# Minibinder variants against Devosia RlpA

The target was the endolytic peptidoglycan transglycosylase RlpA from Devosia.

Target sequence: MTKKAVLAAASVAALLLSSSAAYAQCGGASWYGPGFNGKVAASGEVFNQDAMTAAHRTLPFGTKVEVTDQNTGKTVEVTINDRGPFHGKRIIDLSKGAAAALGFQNRGVTSVCIAEK

Starting binder: MEEDLEEAKKILKENAESGGPFSDAQIELLKKLLGPEHSEFFEQLYTVMEKYEEEVEENEGADEEELEEELKEFWDQFKELVERLYKKLEEQ

Structure prediction before any mutation:
Amino acid sequence: MTKKAVLAAASVAALLLSSSAAYAQCGGASWYGPGFNGKVAASGEVFNQDAMTAAHRTLPFGTKVEVTDQNTGKTVEVTINDRGPFHGKRIIDLSKGAAAALGFQNRGVTSVCIAEK
Amino acid sequence: MEEDLEEAKKILKENAESGGPFSDAQIELLKKLLGPEHSEFFEQLYTVMEKYEEEVEENEGADEEELEEELKEFWDQFKELVERLYKKLEEQ
Repeated sequence: MTKKAVLAAASVAALLLSSSAAYAQCGGASWYGPGFNGKVAASGEVFNQDAMTAAHRTLPFGTKVEVTDQNTGKTVEVTINDRGPFHGKRIIDLSKGAAAALGFQNRGVTSVCIAEK
Repeated sequence: MEEDLEEAKKILKENAESGGPFSDAQIELLKKLLGPEHSEFFEQLYTVMEKYEEEVEENEGADEEELEEELKEFWDQFKELVERLYKKLEEQ
């Protein structure tokens, strides 16, 4: 094995260990849907506001994340299929359906932690 | 332009029915549909949204009913801003 192959193996092991962490990122969340339903999201998929999806600045499209509301402890699983939020301090914008399932739709914003699954 | 105006009105109405402040995506879409002549509305909206988000963060751990009671004043401000914009758009 070359030195490069050994380093690659070590890196994979480190990623596997870190994937057992409870949360990767915490911050504000909002939701979207009105005006966007039926339009093409950044992933090239048609946005369905009732599906369990979300926008994130950097996570690869198709990444599944567990979103935990820090106020209530409720969780949902969403799939990243869009980009943003780009303005303000929020880390993730959920679909309307995901926000309703998480229970903060009427408030419009909440505090969350997200973890890649 | 008239199609853009009608789409903006629809977003405002749907937001009023579903509740809550606008997401970044909704704000950017409204800016695109309405153009720069409504910049004062968006400045006011951002100000209220930032205060609202700060209040949510300061009340971390509150149950949903307590949080809604603490935020009622800001909620009423959002509704009034949205209503004023909607009325202006109907004049156009």

All structures and effects here are a model's predictions, not measurements, and real binding may differ.

## Helices 2 and 3 and their neighbors

The first variant changed the binder's Leu29 to Ser in helix 2 and Glu60 to Val in a loop. Neither had assignable contacts, because the starting design could not be placed reliably on the target. The pair was predicted to be neutral, and the start remained the incumbent. Ser29 only grazed the target's Phe36, and Val60 its Asn71.

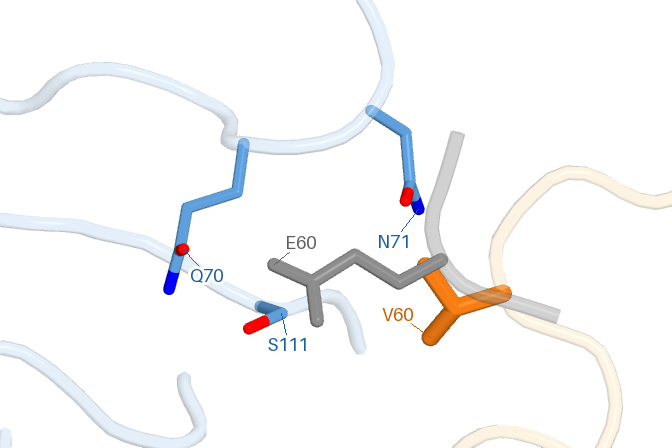
Glu60 to Val near the target's Gln70, Asn71 and Ser111, with the old side chain gray, the new one orange and target residues blue. In every panel, a dashed line is a polar contact in that particular model; the description keeps to bonds found in a majority of the models.

Still without a defined pose, the binder next received Ala25 to Lys in helix 2 and Glu53 to Arg in helix 3. This was predicted to boost binding and became the incumbent. Lys25 lay among the target's Tyr32, Phe36, Ala55, Pro85 and Asp93, forming a salt bridge with Asp82 and a hydrogen bond to the Arg83 backbone. Lysine plausibly suited the pocket by running its hydrocarbon stem past rings to reach an acid. Arg53 met the target's Val109 but also its like-charged Arg90.

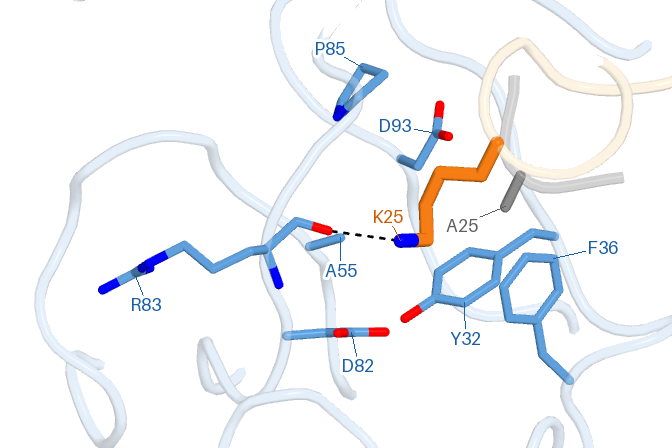
Ala25 to Lys amid the target's Tyr32, Phe36, Asp82, Arg83 and Asp93.

That Arg53 to Asp came with Glu7 to Met in helix 1 and Tyr52 to Phe in helix 3. Glu7 had paired with the target's Lys39, while Tyr52 had touched its Arg107 and Val109 and hydrogen-bonded to the Arg107 backbone. The trio was predicted to be beneficial and was carried forward. Asp53 formed a salt bridge with Arg90, whereas Met7 and Phe52 made only faint contacts. Turning repulsion into attraction was a likely contributor, though the binder's Phe22 and Asp24 also gained hydrogen bonds.

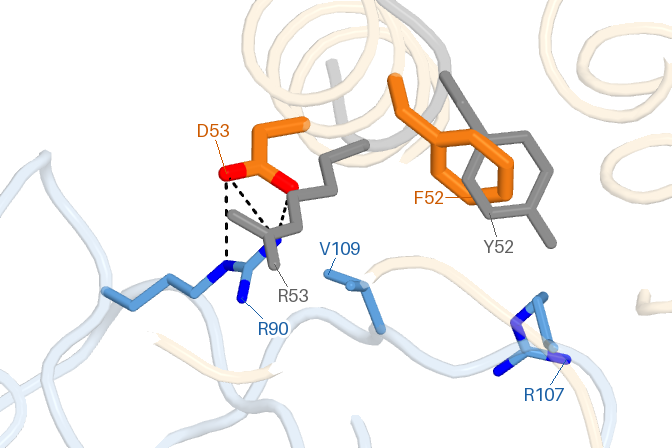
Arg53 to Asp and Tyr52 to Phe beside the target's Arg90, Arg107 and Val109.

Leu29 to His, Phe52 to Val and, in helix 4, Leu67 to Ser followed. Leu29 had covered the target's Gly35 and Phe36, Leu67 had rested on its Arg107, and Phe52 had skimmed that arginine. The predicted effect was deleterious. Val52 reached Val109, but His29 kept only Phe36 and Ser67 left Arg107, suggesting a loss of nonpolar coverage.

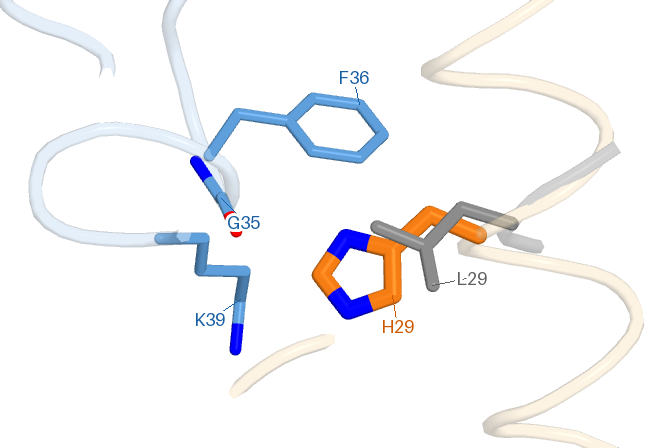
Leu29 to His near the target's Gly35, Phe36 and Lys39.

Another variant combined Gly19 to Lys, Lys25 to Leu and Val56 to Leu. The loop glycine had brushed the target's Trp31, Gln105 and Asn106, Lys25 had occupied the Asp82 pocket, and Val56 in helix 3 had lain along target residues 109 to 111. Predicted binding diminished sharply. Leu25 retained the aromatic contacts but lost the salt bridge and hydrogen bond, a plausible cost. Lys19 made only glancing contacts, and Leu56 stayed on the same stretch.

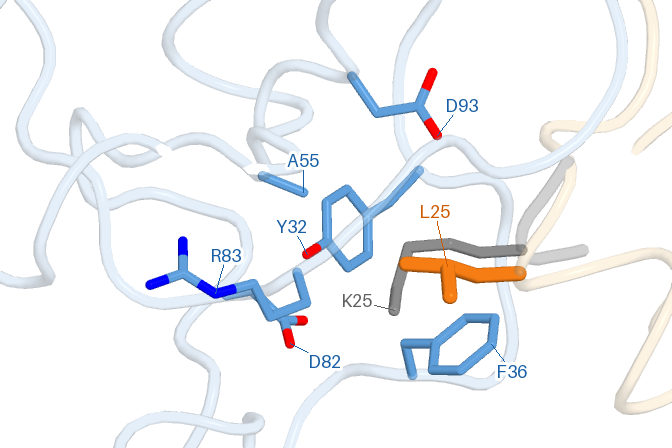
Lys25 to Leu among the target's Tyr32, Phe36, Asp82 and Arg83.

## The flanks near target Pro34 and Arg107

Ser18 to Ile altered a loop residue touching the target's Trp31, and Glu64 to Gln altered a helix 4 residue that touched its Thr72 and paired with Arg107. Together they were predicted to diminish binding. Ile18 still met Trp31, but uncharged Gln64 could not keep the salt bridge, which may explain the decline.

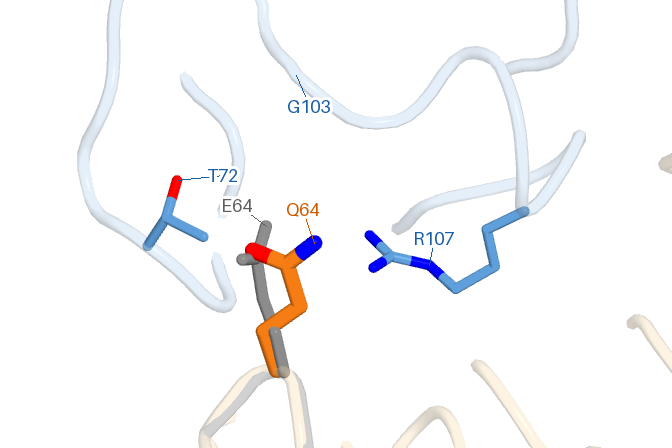
Glu64 to Gln near the target's Thr72, Gly103 and Arg107.

In helix 1, Ile11 to Asn and Glu14 to Leu replaced residues lying against the target's Gly35 and Pro34, respectively. This variant was predicted to be deleterious. Both new side chains met Pro34, and the binder's distant Asn59 and Ala62 lost backbone hydrogen bonds to the target's Asn71. Polar asparagine may have been a poorer cover for the Gly35 patch.

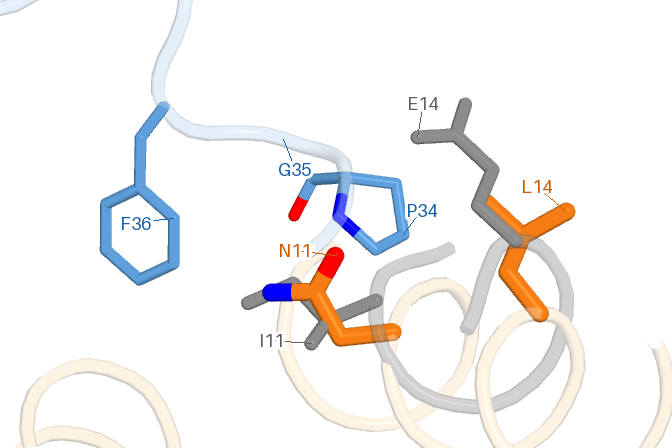
Ile11 to Asn and Glu14 to Leu by the target's Pro34, Gly35 and Phe36.

## Helix 2 against target Phe36 and His87

Asp24 to Asn was paired with Lys25 to Met. Asp24 had touched the target's Pro85 and His87 and hydrogen-bonded to its Phe86 backbone, while Lys25 had bonded to Asp82 and Arg83. The prediction was for diminished binding. Asn24 switched to the His87 backbone, and Met25 filled the pocket without polar bonds, suggesting that shape alone was insufficient there.

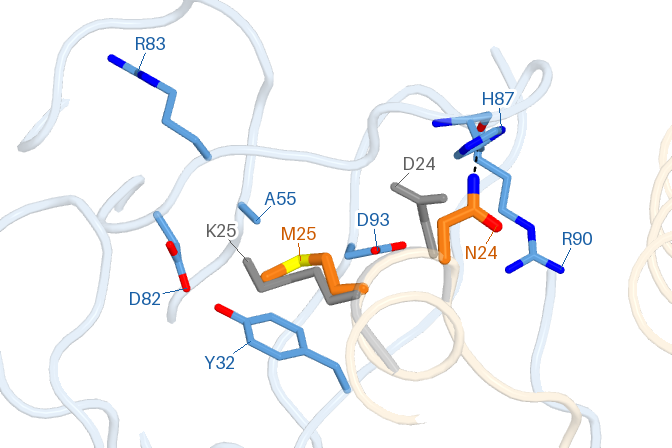
Lys25 to Met and Asp24 to Asn near the target's Tyr32, Asp82, Arg83 and His87.

Lys25 to Ala, at the same pocket residue, came with Leu71 to Tyr, at a helix 4 contact with the target's Arg107. The pair was predicted to be strongly deleterious. The model could no longer settle on a placement, echoing the Ala25 starting design, although the bulky tyrosine could also have contributed.

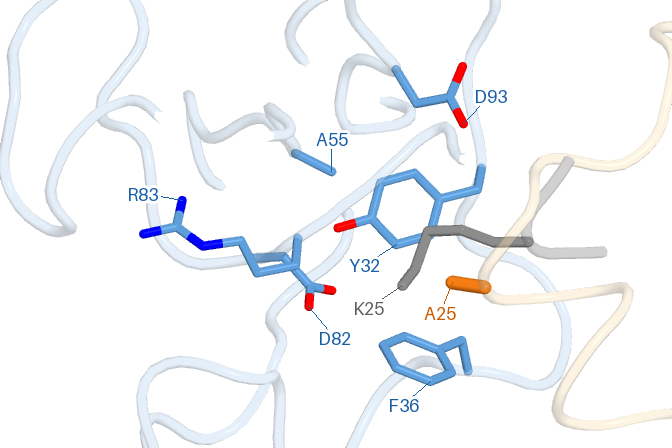
Lys25 to Ala shown with the target's Tyr32, Phe36, Asp82 and Asp93.

Glu28 had only skimmed the target's His87, and Leu29 had spanned its Gly35 and Phe36. Glu28 to Arg with Leu29 to Ile was predicted to diminish binding. Arg28 reached Phe86, but Ile29 lost Gly35, perhaps because its earlier branch point fitted less well. The binder's 59 and 62 backbones again let go of the target's Asn71.

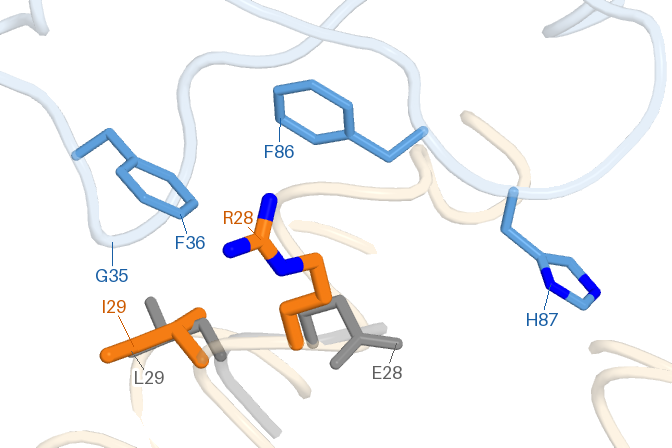
Leu29 to Ile and Glu28 to Arg beside the target's Gly35, Phe36, Phe86 and His87.

Asp24 to Glu, Lys25 to His and Leu29 to Phe changed the residues facing the target's Phe86, Asp82 and Phe36 at once. The combination was predicted to be deleterious. Yet Glu24 added hydrogen bonds to His87, Phe29 extended to Lys39, and His25 bonded to Arg83 and Asp93. The missing Asp82 salt bridge may have outweighed these gains.

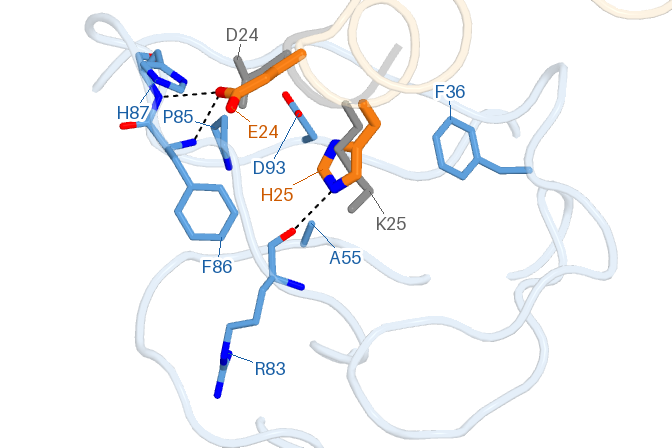
Lys25 to His and Asp24 to Glu near the target's Phe36, Arg83, His87 and Asp93.

## The surface around target Val109

Glu14 to Arg and Leu67 to Trp replaced residues resting on the target's Pro34 and Arg107, respectively. Predicted binding diminished. Trp67 spread onto Val109 and Thr110 while the binder's Val56 lost Thr110, hinting at crowding. Arg14 kept Pro34 but sat near the target's Lys96, a likely source of repulsion.

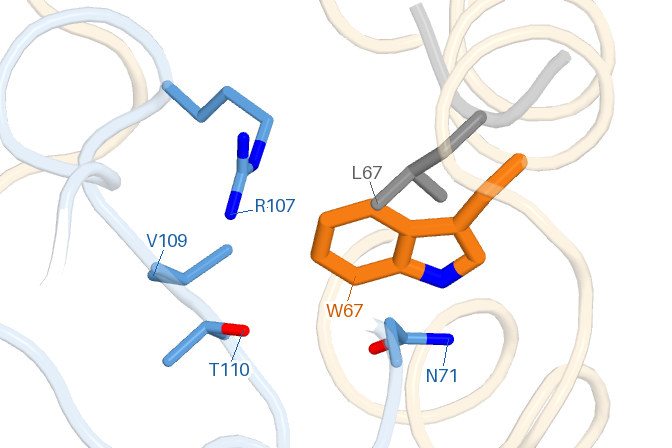
Leu67 to Trp by the target's Arg107, Val109 and Thr110.

Next came Phe52 to Leu, Asp53 to Glu and, in a loop, Ala62 to Leu. The originals had, in order, grazed the target's Arg107, paired with its Arg90 and made a backbone hydrogen bond to its Asn71. A deleterious effect was predicted. Glu53 preserved the salt bridge, so the lost Asn71 bond or the binder's Pro21 leaving Val109 seemed likelier causes. Leu52 made little contact.

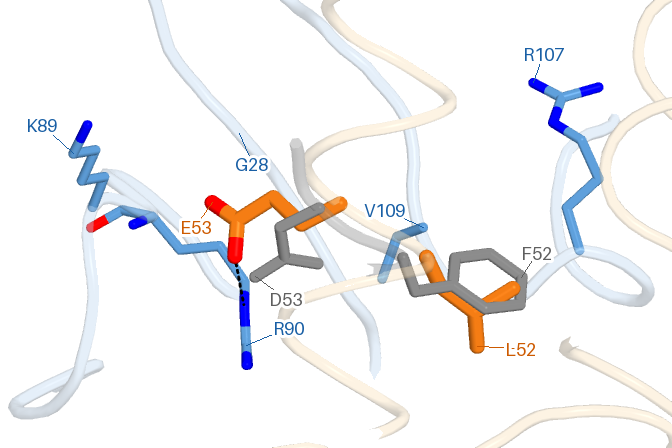
Asp53 to Glu and Phe52 to Leu near the target's Arg90, Arg107 and Val109.

Gly19 to Lys returned, now with Val56 to Ile. Gly19 had been loosely near the target's Trp31, and Val56 against its Val109, Thr110 and Ser111. These mutations were predicted to diminish binding. Ile56 kept the same partners, while Lys19 left Trp31 and brushed Asn106 and Arg107. The contacts explained little, though the loop may have needed glycine's flexibility.

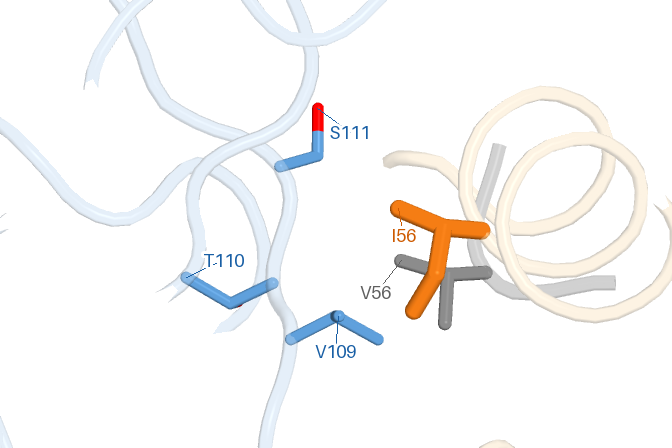
Val56 to Ile along the target's Val109, Thr110 and Ser111.

## Helix 1 and the loop near target Trp31

Lys10 to Glu and Asn15 to His changed helix 1, where Lys10 had no lasting partner and Asn15 just reached the target's Pro34. The variant was predicted to be beneficial and became the incumbent. Glu10 stayed unengaged, but His15 settled against the target's Trp31. The binder's Gly19 gained a backbone hydrogen bond to Trp31, and Glu14 paired with the target's Lys96. Ring-to-ring contact may have helped reseat the helix.

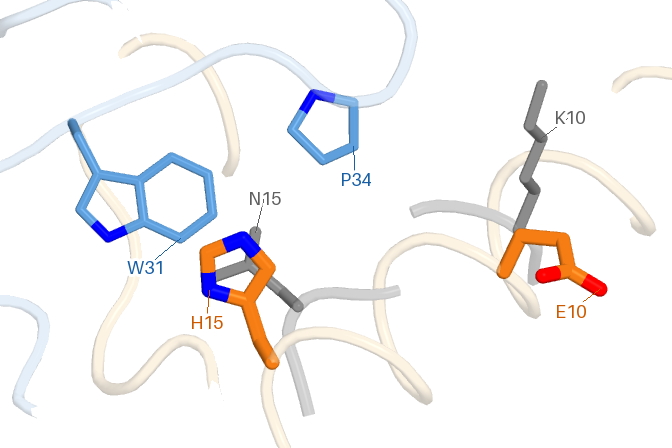
Asn15 to His and Lys10 to Glu, with the target's Trp31 and Pro34.

His15 to Leu, Asp24 to Phe and Phe52 to Tyr were then combined. His15 had met the target's Trp31, Asp24 had hydrogen-bonded to its Phe86 and His87, and Phe52 now touched its Val109. The set was predicted to be deleterious. Tyr52 regained the Arg107 backbone bond, but Leu15 lost Trp31 and Phe24 could not hydrogen-bond through its side chain. Either loss could have mattered.

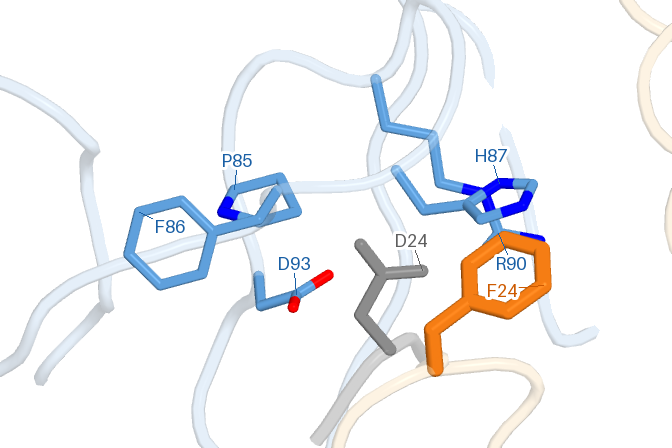
Asp24 to Phe near the target's Pro85, Phe86, His87 and Arg90.

Ser23 to Ala, Asp24 to Glu and Glu60 to Ile followed. The loop serine had bonded to the target's Trp31 backbone, Asp24 to its Phe86 and His87, and Glu60 had hovered near its Gln70, Asn71 and Ser111. Predicted to boost binding, this variant took over as incumbent. Ala23 gave up its bond, Glu24 preserved aspartate's contacts, and Ile60 nestled against Gln70 and Ser111. That closer fit, or a new backbone bond between the binder's Gly19 and the target's Gly108, may have been responsible.

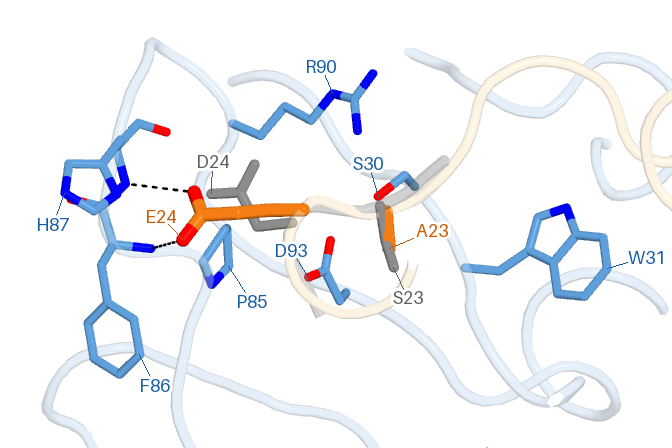
Asp24 to Glu and Ser23 to Ala by the target's Trp31, Phe86 and His87.

Met7 to Asp, Lys13 to Glu and Gly20 to Ala altered helix 1 and the following loop. Met7 had rested on the target's Gly35, Gly20 had skimmed its Arg107 and Gly108, and Lys13 had no regular partner. Predicted binding diminished greatly. Neither new acid engaged the target, Ala20 made only light contacts, and the binder's Gly19 lost its bond to Gly108. Losing methionine's nonpolar contact or distorting the loop were both plausible causes.

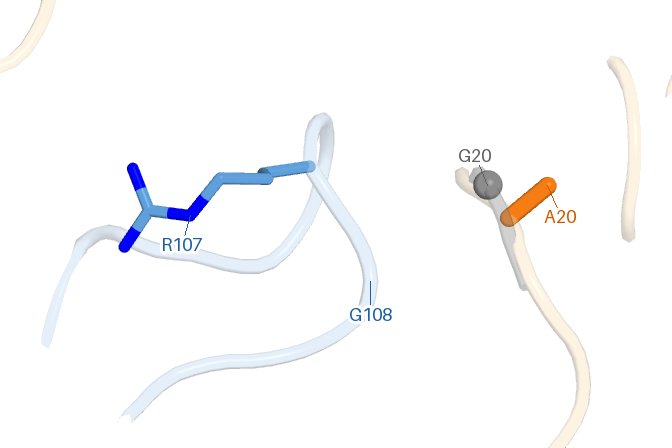
Gly20 to Ala beside the target's Arg107 and Gly108.

## What the target wants

The best design was the incumbent that introduced Ala23, Glu24 and Ile60. It also carried Met7, Glu10, His15, Lys25, Phe52 and Asp53, had a confidently modelled interface, and was predicted to bind far better than the start.

Final binder: MEEDLEMAKEILKEHAESGGPFAEKQIELLKKLLGPEHSEFFEQLYTVMEKFDEEVEENIGADEEELEEELKEFWDQFKELVERLYKKLEEQ

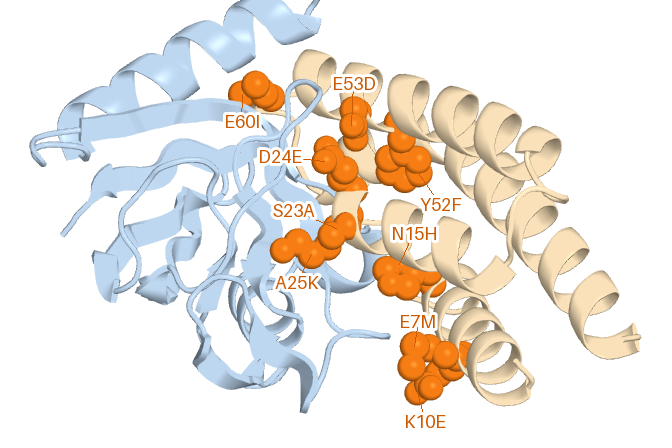
The final complex, with the target pale blue, the binder pale orange and side chains differing from the start as orange spheres.

Because mutations always came in groups, individual preferences remained inferences. The predictions most consistently favored binder Lys25, reaching past the target's Tyr32 and Phe36 to Asp82. They also favored acids at binder position 24, for hydrogen bonds to the target's Phe86 and His87, and at 53 and 14, opposite its Arg90 and Lys96.

Nonpolar binder residues were favored at 7, 11 and 29 over the target's Pro34 to Phe36 loop, at 56 and 60 near its Thr110 and Ser111, and at 52, 67 and 71 around its Arg107. His15 suited the target's Trp31, as did a binder loop retaining Gly19 and Gly20.

The predictions argued against replacing Lys25, adding side chains to those glycines, placing positive charge near the target's Arg90 or Lys96, and adding bulk at binder positions 67 and 71.